# Binding a HypA maturation factor with a 77-residue minibinder: a residue-by-residue walkthrough

The target is hydrogenase maturation factor HypA from an Armatimonadota bacterium.

Target sequence: MHESGPAMQLLNYVLAEAKERGASRVVAIRLNLGAGTGLSPESLDLHFQHVAEGTIAEGARLDTQEVPLVYKCAECGQTTESEDRLVYCPECGQAKLAVQSGEDLQVEAVEFA

Starting binder, which is the first working design: NRARNRLRMPIIYSRAQARRQLESYRRQLARLERRFPGGSAAIAATIRELIREFEAFLRGPGDVLVTDPDTGFPIYQ

In silico complex, binder last:
């Protein structure tokens, strides 16, 4: 029941890529996991292995690199990296942060057989 | 990197991740009060409410906390 969102989206993506290439198996997936997803590499792997059972991605190794949230303050222009969600700009105190990166999961590469 | 038209998805925390984010909100509140005293009452109120929501989740039996990616507040408890 726990969230089939990111893990299922990842599965659907790699299965579509595999079909496009005529691949018979997904061996490994290289990922950038944004801090803004709320997931850990371990949690993502656990959920992915669950949803991948019975598919050609079953047993695929996830090689996950965590990447931080990067914010830019619309008030003072400062850029801030954070491992956690921020409510206000630590430089100027205004609640004017805009996420520039690190809010999603990105697939960098998929290895097929 | 990202498609421009992508919809915002809820942010989902495990219990451990929710605890880490709660600790971050506590640090953010303390820093706000030290660094920007008197000028941030609405922001402080928002952080206190987020703290209360995350604490309530952690006192309950749930395995995941689903939050609004824009506000950070729980959508379902």
């Amino acid at each position: 029941m726990h969230e089939s969102g990111p893990a299922m989206q990842l599965l659907n993506y790699v299965l579509a890529e595999a079909k496009e290439r005529g691949a018979s198996r997904v061996v490994a997936i290289r990922l950038n996991l944004g801090a803004g997803t709320g997931l850990s590499p371990e949690s993502l792997d656990l959920h992915f292995q669950h949803v991948a059972e019975g598919t050609i991605a079953e047993g695929a190794r996830l090689d996950t690199q965590e990447v931080p949230l990067v914010y830019k303050c619309a008030e003072c222009g400062q850029t801030t990296e954070s491992e956690d969600r921020l409510v206000y700009c630590p430089e100027c105190g205004q609640a004017k942060l805009a996420v520039q990166s690190g809010e999603d999961l990105q697939v960098e590469a998929v290895e097929f057989a | 990197n990202r498609a421009r038209n992508r919809l915002r998805m809820p942010i989902i925390y495990s219990r451990a991740q929710a605890r880490r984010q709660l600790e971050s909100y506590r640090r953010q509140l303390a820093r706000l009060e030290r660094r920007f005293p008197g000028g941030s009452a609405a922001i402080a109120a928002t952080i206190r409410e987020l703290i209360r929501e995350f604490e309530a989740f952690l006192r309950g039996p749930g395995d995941v906390l689903v939050t609004d990616p824009d506000t950070g507040f729980p959508i379902y408890q």

Every structure, contact and ranking below is a structure prediction model's opinion of the interface; nothing here was measured in a lab.

## The 69–71 loop and the middle of helix 1

Round 1 is T71D, in the binder's loop after helix 2. The predicted effect is neutral, so the working design keeps T71. The threonine only grazes the target's R85, and the aspartate does no more than that. An acid beside an arginine looks attractive on paper, but here the opposite charge doesn't turn a marginal contact into a steady one, which probably explains the flat result.

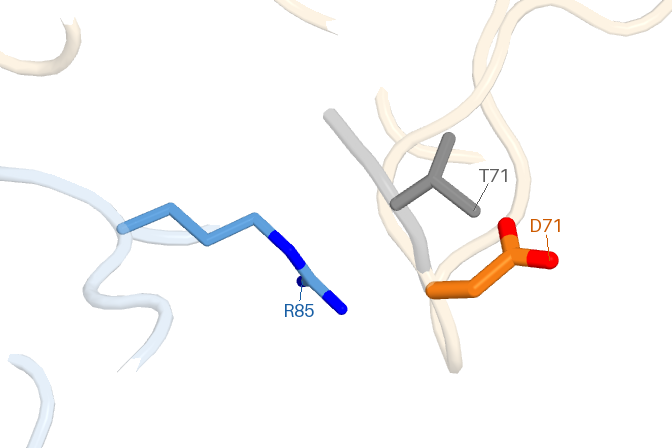
T71D on the binder, with the target's R85. In every panel, a dashed line is a polar contact in that particular model; only those that persist from model to model count as bonds in the text.

Round 2 pairs Q21H, on helix 1, with P69A, in the same loop as T71. Together they rank level with the working design, which is left unchanged. The Q21 side chain hydrogen-bonds to the backbone of the target's R85 and rests against that residue; H21 loses both and just brushes the target's D84. At 69, the binder's own backbone bonds to R85, and that survives the swap to alanine. The binder's F36 also picks up packing on the target's Y88, which may offset the loss at 21, though the pair can't be split.

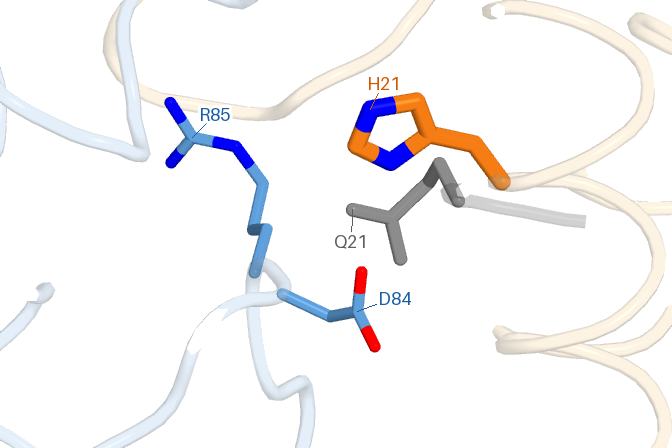
Q21H on the binder, with the target's D84 and R85.

## Position 36 and two arginines

Round 3 is F36L, in the loop that follows helix 1. It ranks worse, and F36 stays. The phenylalanine packs on the target's C92 and G93, while the leucine holds no steady contact with the target at all. The likely reason is size: leucine is greasy too, but smaller and without the flat aromatic ring.

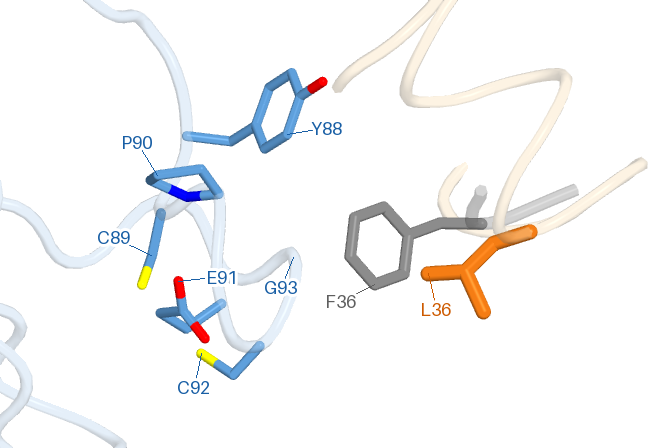
F36L on the binder, with the target's Y88 to G93.

Round 4 combines R8K, in the N-terminal loop, with R31K, on helix 1. This comes out as a tie, and both arginines remain in the working design. R8 forms a salt bridge with the target's E103; K8 keeps the positive charge but only skims Q9, E103 and D104. R31's side chain bonds to the backbone of the target's P90 and packs there, whereas K31 merely touches Y88. Elsewhere the binder's R20 gains a salt bridge with the target's D84 and F36 gains packing on Y88, so the losses may simply be balanced by these gains.

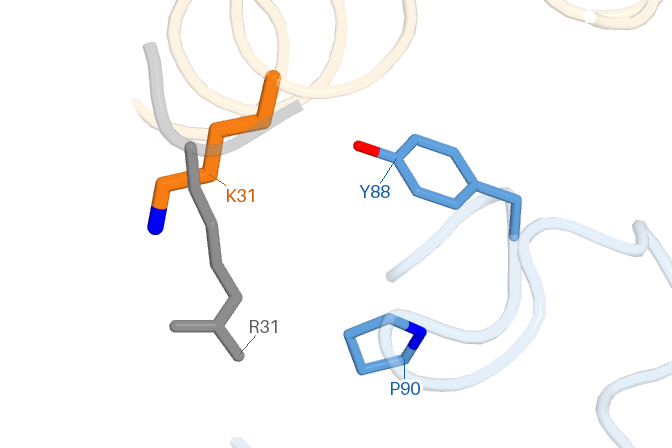
R31K on the binder, with the target's Y88 and P90.

Round 5 returns to position 36 with F36I. The change is predicted to impair binding, and the working design stands. Isoleucine does better than leucine at keeping a contact, since it still packs on the target's G93, but C92 is lost. A branched aliphatic side chain apparently can't replace the broader aromatic one.

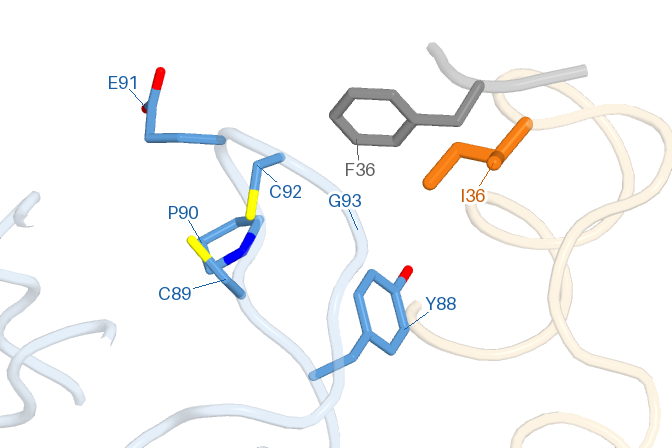
F36I on the binder, with the target's Y88 to G93.

Round 6 is R2Y + F36M, the first change lying near the binder's N-terminus. The pair is a poorer predicted binder and isn't adopted. R2 has no steady contact with the target, while Y2 packs on the target's A109 and E111. M36 keeps the packing on C92 and G93 that F36 had. On contacts alone this should look like a gain, so they don't explain the result. Nor can the blame be assigned to one change, although losing the aromatic ring at 36 fits the two previous results there.

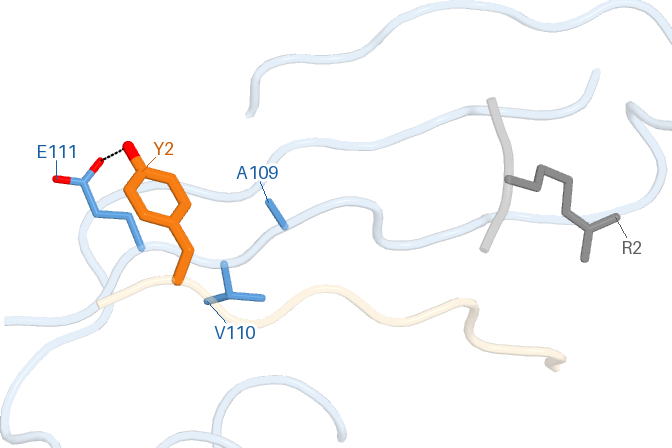
R2Y on the binder, the old binder laid onto the new pose, with the target's A109, V110 and E111.

## The N-terminal arm

Round 7 is M9F + I12T, one change in the N-terminal loop and one in the first strand. The pair is predicted to improve binding, and both changes enter the working design. M9 only grazes the target's Q9. F9 packs on P6, Q9, T37, L39 and L105, and the binder's neighboring L7 gains packing on L105. At 12, isoleucine and threonine alike make only light contact with T37 and G38, with isoleucine also touching L39. A large aromatic side chain filling a mostly greasy patch is the plausible source of the gain, but I12T is never tested alone, so its share is unknown.

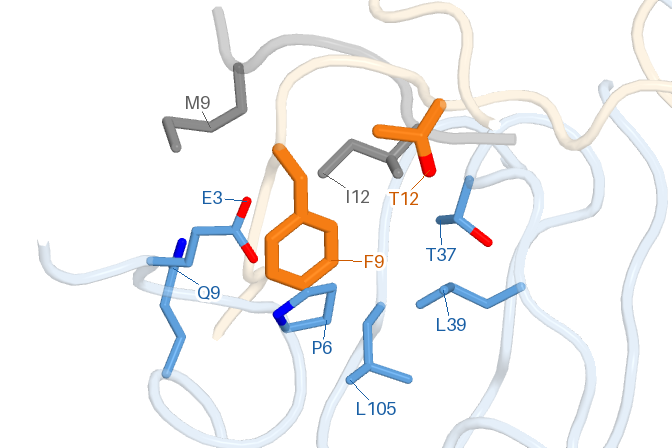
M9F and I12T on the binder, with the target's E3, P6, Q9, T37, L39 and L105.

Round 8 is N1Q, at the very start of the binder. It ranks about the same, and N1 is retained. The asparagine hydrogen-bonds to the target's R21 and to the backbone of V110; the longer glutamine has no steady target contact. Those bonds sit at the chain's end and seem to be worth little in the prediction.

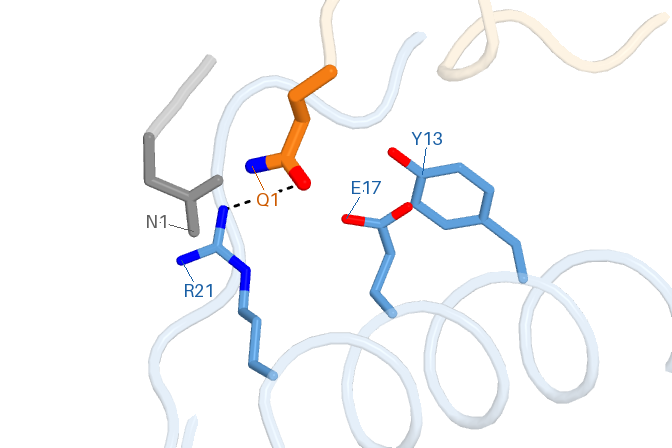
N1Q on the binder, the old binder laid onto the new pose, with the target's Y13, E17 and R21.

Round 9 is F9P + F36S, touching the N-terminal loop and the loop after helix 1 at once. The predicted effect is strongly negative, and the working design keeps both phenylalanines. P9 retains packing on the target's P6 but drops Q9, T37, L39 and L105. F36, which in this working design packs on Y88, P90, E91, C92 and G93, gives way to a serine with no steady contact. A new bond from the binder's R35 side chain to the backbone of P90 doesn't make up for that. Two large greasy contacts shrink together, which probably accounts for the size of the drop, but not for how it divides between them.

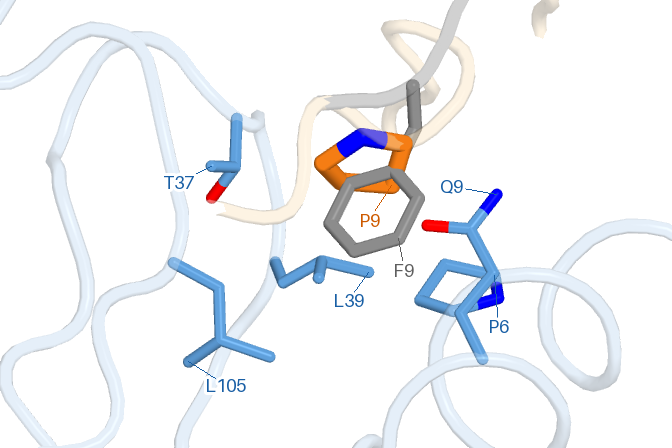
F9P on the binder, with the target's P6, Q9, T37, L39 and L105.

Round 10 is R2M + L7V, both in the N-terminal loop. It ranks worse, so R2 and L7 stay. Position 2 has no steady target contact before or after. L7 packs on the target's Q9, L10 and L105 and pairs backbone to backbone with L105; V7 has none of this. The damage spreads to neighbors: the binder's N5 loses its backbone pairing with V107, and R6 loses its salt bridge with D104. The contacts point toward position 7, where valine is smaller than leucine, but R2M was present too.

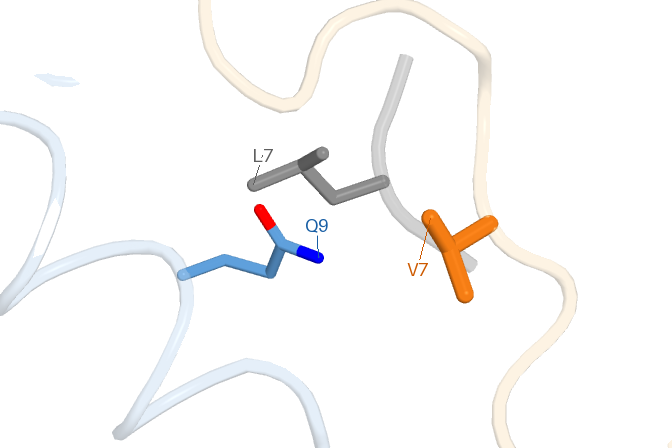
L7V on the binder, the old binder laid onto the new pose, with the target's Q9.

## Helix 2, the first strand and the loop at 69

Round 11 is I43N, on helix 2. It is predicted to impair binding, and I43 is kept. The isoleucine packs on the target's Y88, Q94 and A95. The asparagine swaps that packing for hydrogen bonds, one from its own backbone to Y88 and one from its side chain to the backbone of G93. The binder's F36 also loses its packing on E91. A polar side chain gains bonds here and still ranks lower, which suggests that greasy contact matters more at this spot.

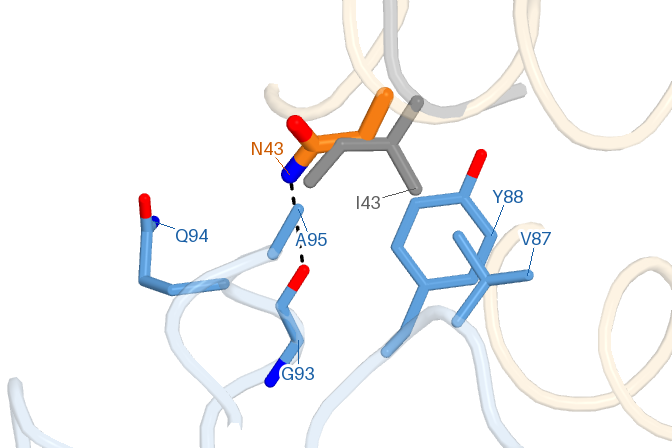
I43N on the binder, with the target's V87, Y88, G93, Q94 and A95.

Round 12 is I11L + L32V, in the first strand and helix 1. The pair ranks worse and isn't carried forward. Around the changed residues little seems wrong: I11 packs on the target's T37, and L11 packs on T37 and G36; V32 keeps both the backbone bond to Y88 and the packing on it. The visible loss is next door, where the binder's R31 no longer bonds to the backbone of P90. That is thin evidence, and the contacts leave it open which change is at fault.

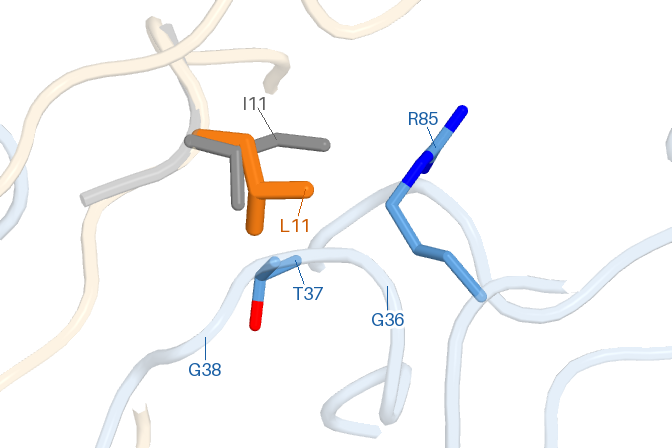
I11L on the binder, with the target's G36, T37, G38 and R85.

Round 13 is P69R, back in the loop after helix 2. The predicted effect is positive, and R69 joins the working design. P69 offers only its backbone, bonded to the target's R85. R69 reaches E103 instead, with a salt bridge and a side-chain bond to that residue's backbone. Nearby, the binder's Y25 gains a bond to R85, T71 gains a backbone bond to R85, and Y13 packs on G38, while Q17 loses its bond to the backbone of G38. A positive side chain meeting an acidic residue is a reasonable explanation.

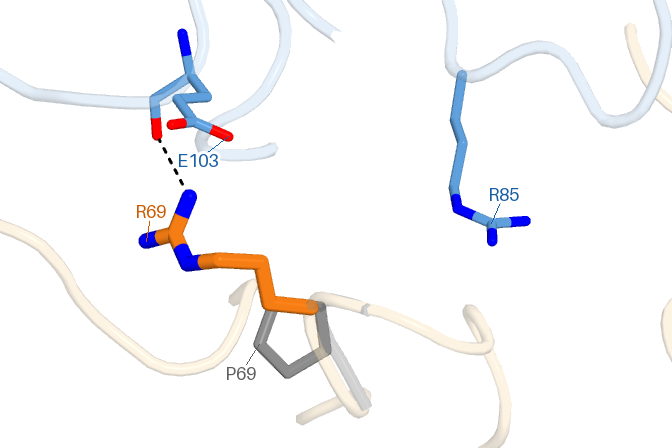
P69R on the binder, with the target's R85 and E103.

## Helix 1 and the strand before it

Round 14 is Q28H + L50I, on helix 1 and helix 2. It ranks far worse, and the working design holds. Q28 is a hub: its side chain bonds to the backbone of the target's R85 and V87, its own backbone bonds to Y88, and it packs on L86 and Y88. L50 only skims R85 and V87. With both changes in, the model no longer settles on a trustworthy placement of the binder, so there are no new contacts to compare. Q28 has much more to lose, but the pair was never separated.

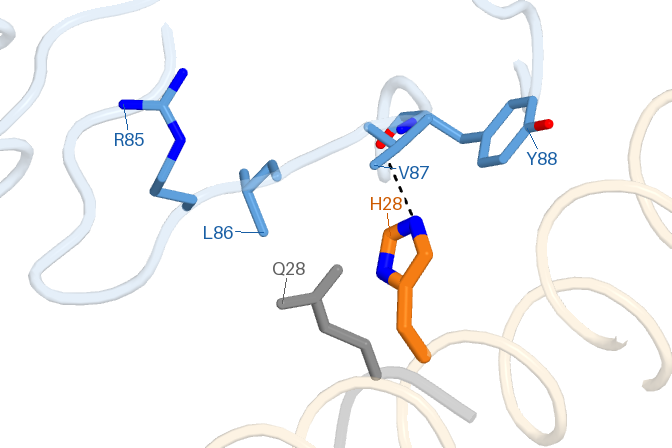
Q28H on the binder, with the target's R85, L86, V87 and Y88.

Round 15 is S14T, at the first strand. This is a poorer predicted binder, and S14 remains. The serine lightly touches the target's G38, and the threonine has no steady contact. Around it, the binder's T12 loses its backbone pairing with T37, Y13 its packing on G38, and R6 its bond to Q106, while Q17 regains a bond to the backbone of G38. The extra bulk of threonine may disturb the strand, though the contacts show only the losses, not their cause.

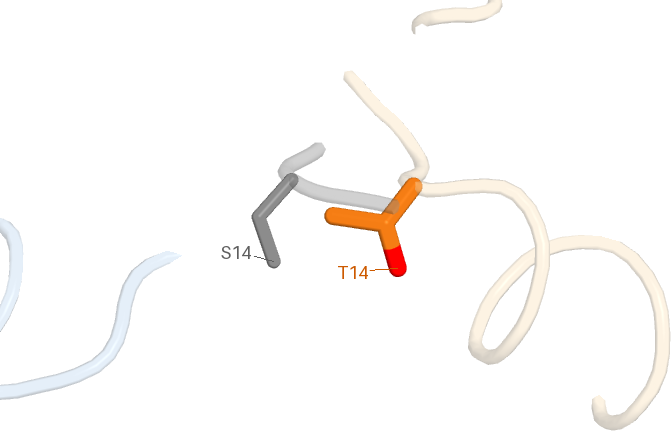
S14T on the binder, with no target residue close enough to be drawn.

Round 16 is L32E, on helix 1. The predicted effect is negative by a wide margin, and L32 stays. Leucine packs on the target's Y88 and bonds to it through its backbone; glutamate barely meets it. The bonds that Y25 and T71 make to R85 disappear as well, as does Y13's packing on G38. Putting a charge where a greasy side chain meets an aromatic one is the likely problem.

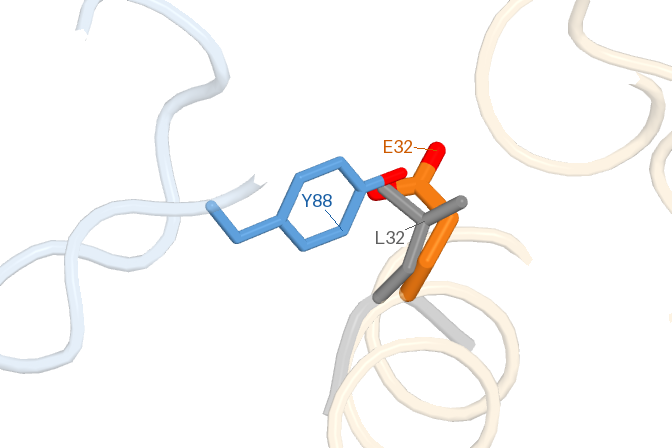
L32E on the binder, the old binder laid onto the new pose, with the target's Y88.

Round 17 is I11V, in the first strand. It ranks better, and V11 becomes part of the working design. Both side chains lie lightly against the target's G36, T37 and G38, and nothing else in the contacts changes. Valine is slightly smaller and equally greasy, but the contacts give no reason for the improvement.

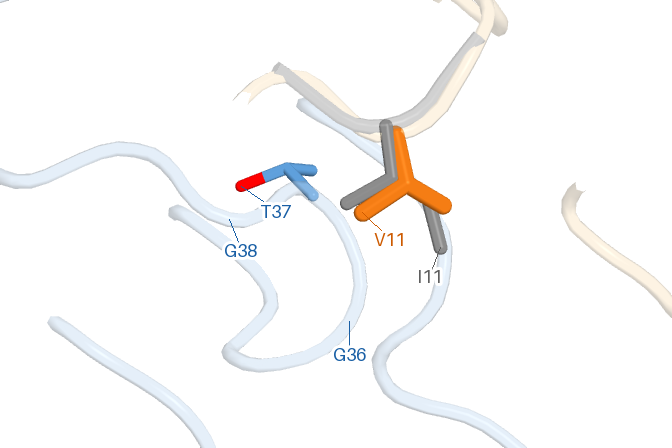
I11V on the binder, with the target's G36, T37 and G38.

## The charged edge near E103 and D104

Round 18 is R69N, in the loop after helix 2. The two versions rank about level, and R69 stays. The arginine packs on the target's E103 and bonds to its backbone; the asparagine gives that up, and its own backbone bonds to R85 instead, as P69's did. The charge at 69 therefore seems less essential than round 13 suggests on its own.

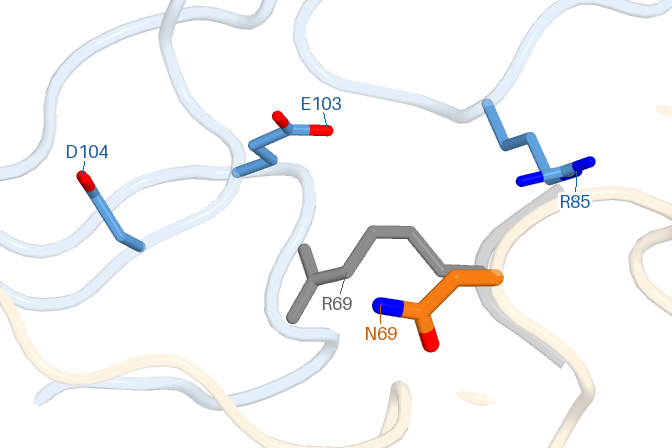
R69N on the binder, with the target's R85, E103 and D104.

Round 19 is R6Q, in the N-terminal loop. No real difference is predicted, and R6 is kept. R6 has a salt bridge with the target's D104, a bond to Q106 and packing on both; Q6 keeps only the packing on Q106. Meanwhile the binder's R69 forms a salt bridge with D104, though it also comes near the like-charged R85. One arginine may be covering for the other.

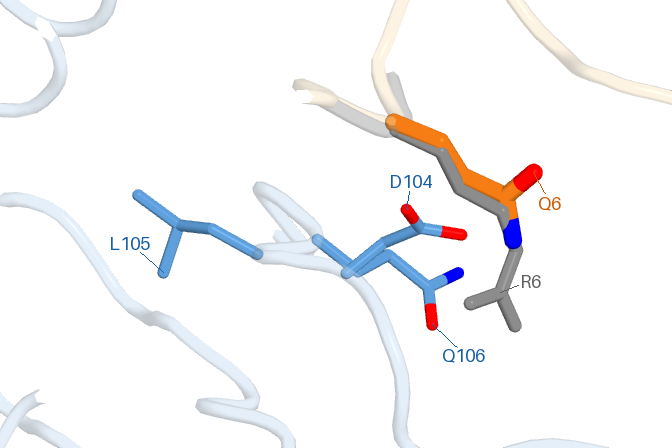
R6Q on the binder, with the target's D104, L105 and Q106.

## The final design and what this target wants

The best design is the starting binder with M9F, I12T, P69R and I11V. It ranks far better than the start, and the model is confident in its predicted interface.

Final sequence: NRARNRLRFPVTYSRAQARRQLESYRRQLARLERRFPGGSAAIAATIRELIREFEAFLRGPGDVLVTDRDTGFPIYQ

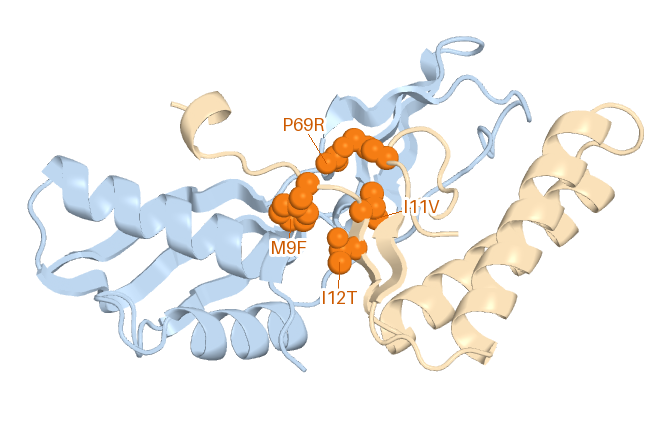
The whole final complex, target pale blue and binder pale orange, with the side chains that differ from the start as orange spheres.

The predictions favor a greasy core around the target's Y88 and the loop that follows it. Position 36 wants phenylalanine: leucine and isoleucine each rank worse alone, and methionine and serine rank worse in pairs. Position 43 wants an aliphatic side chain rather than asparagine, and position 32 wants leucine, with glutamate a clear thing to avoid.

At the other end, a large aromatic at 9 and leucine at 7 look favorable against the patch around the target's Q9 and L105, though both were tested only alongside other changes. In the first strand, valine at 11 is preferred to isoleucine, and serine at 14 to threonine, for reasons the contacts don't settle. Glutamine at 28 is best left alone, with the caveat that its histidine variant came with L50I.

Positive side chains suit the acidic edge formed by the target's E103 and D104, but no single one looks indispensable. Arginine at 69 beats proline yet only matches asparagine, and glutamine at 6 costs nothing noticeable. Positions 1 and 71 also tolerate the changes tried. The broad lesson is to protect the greasy contacts first and treat the charged rim as adjustable.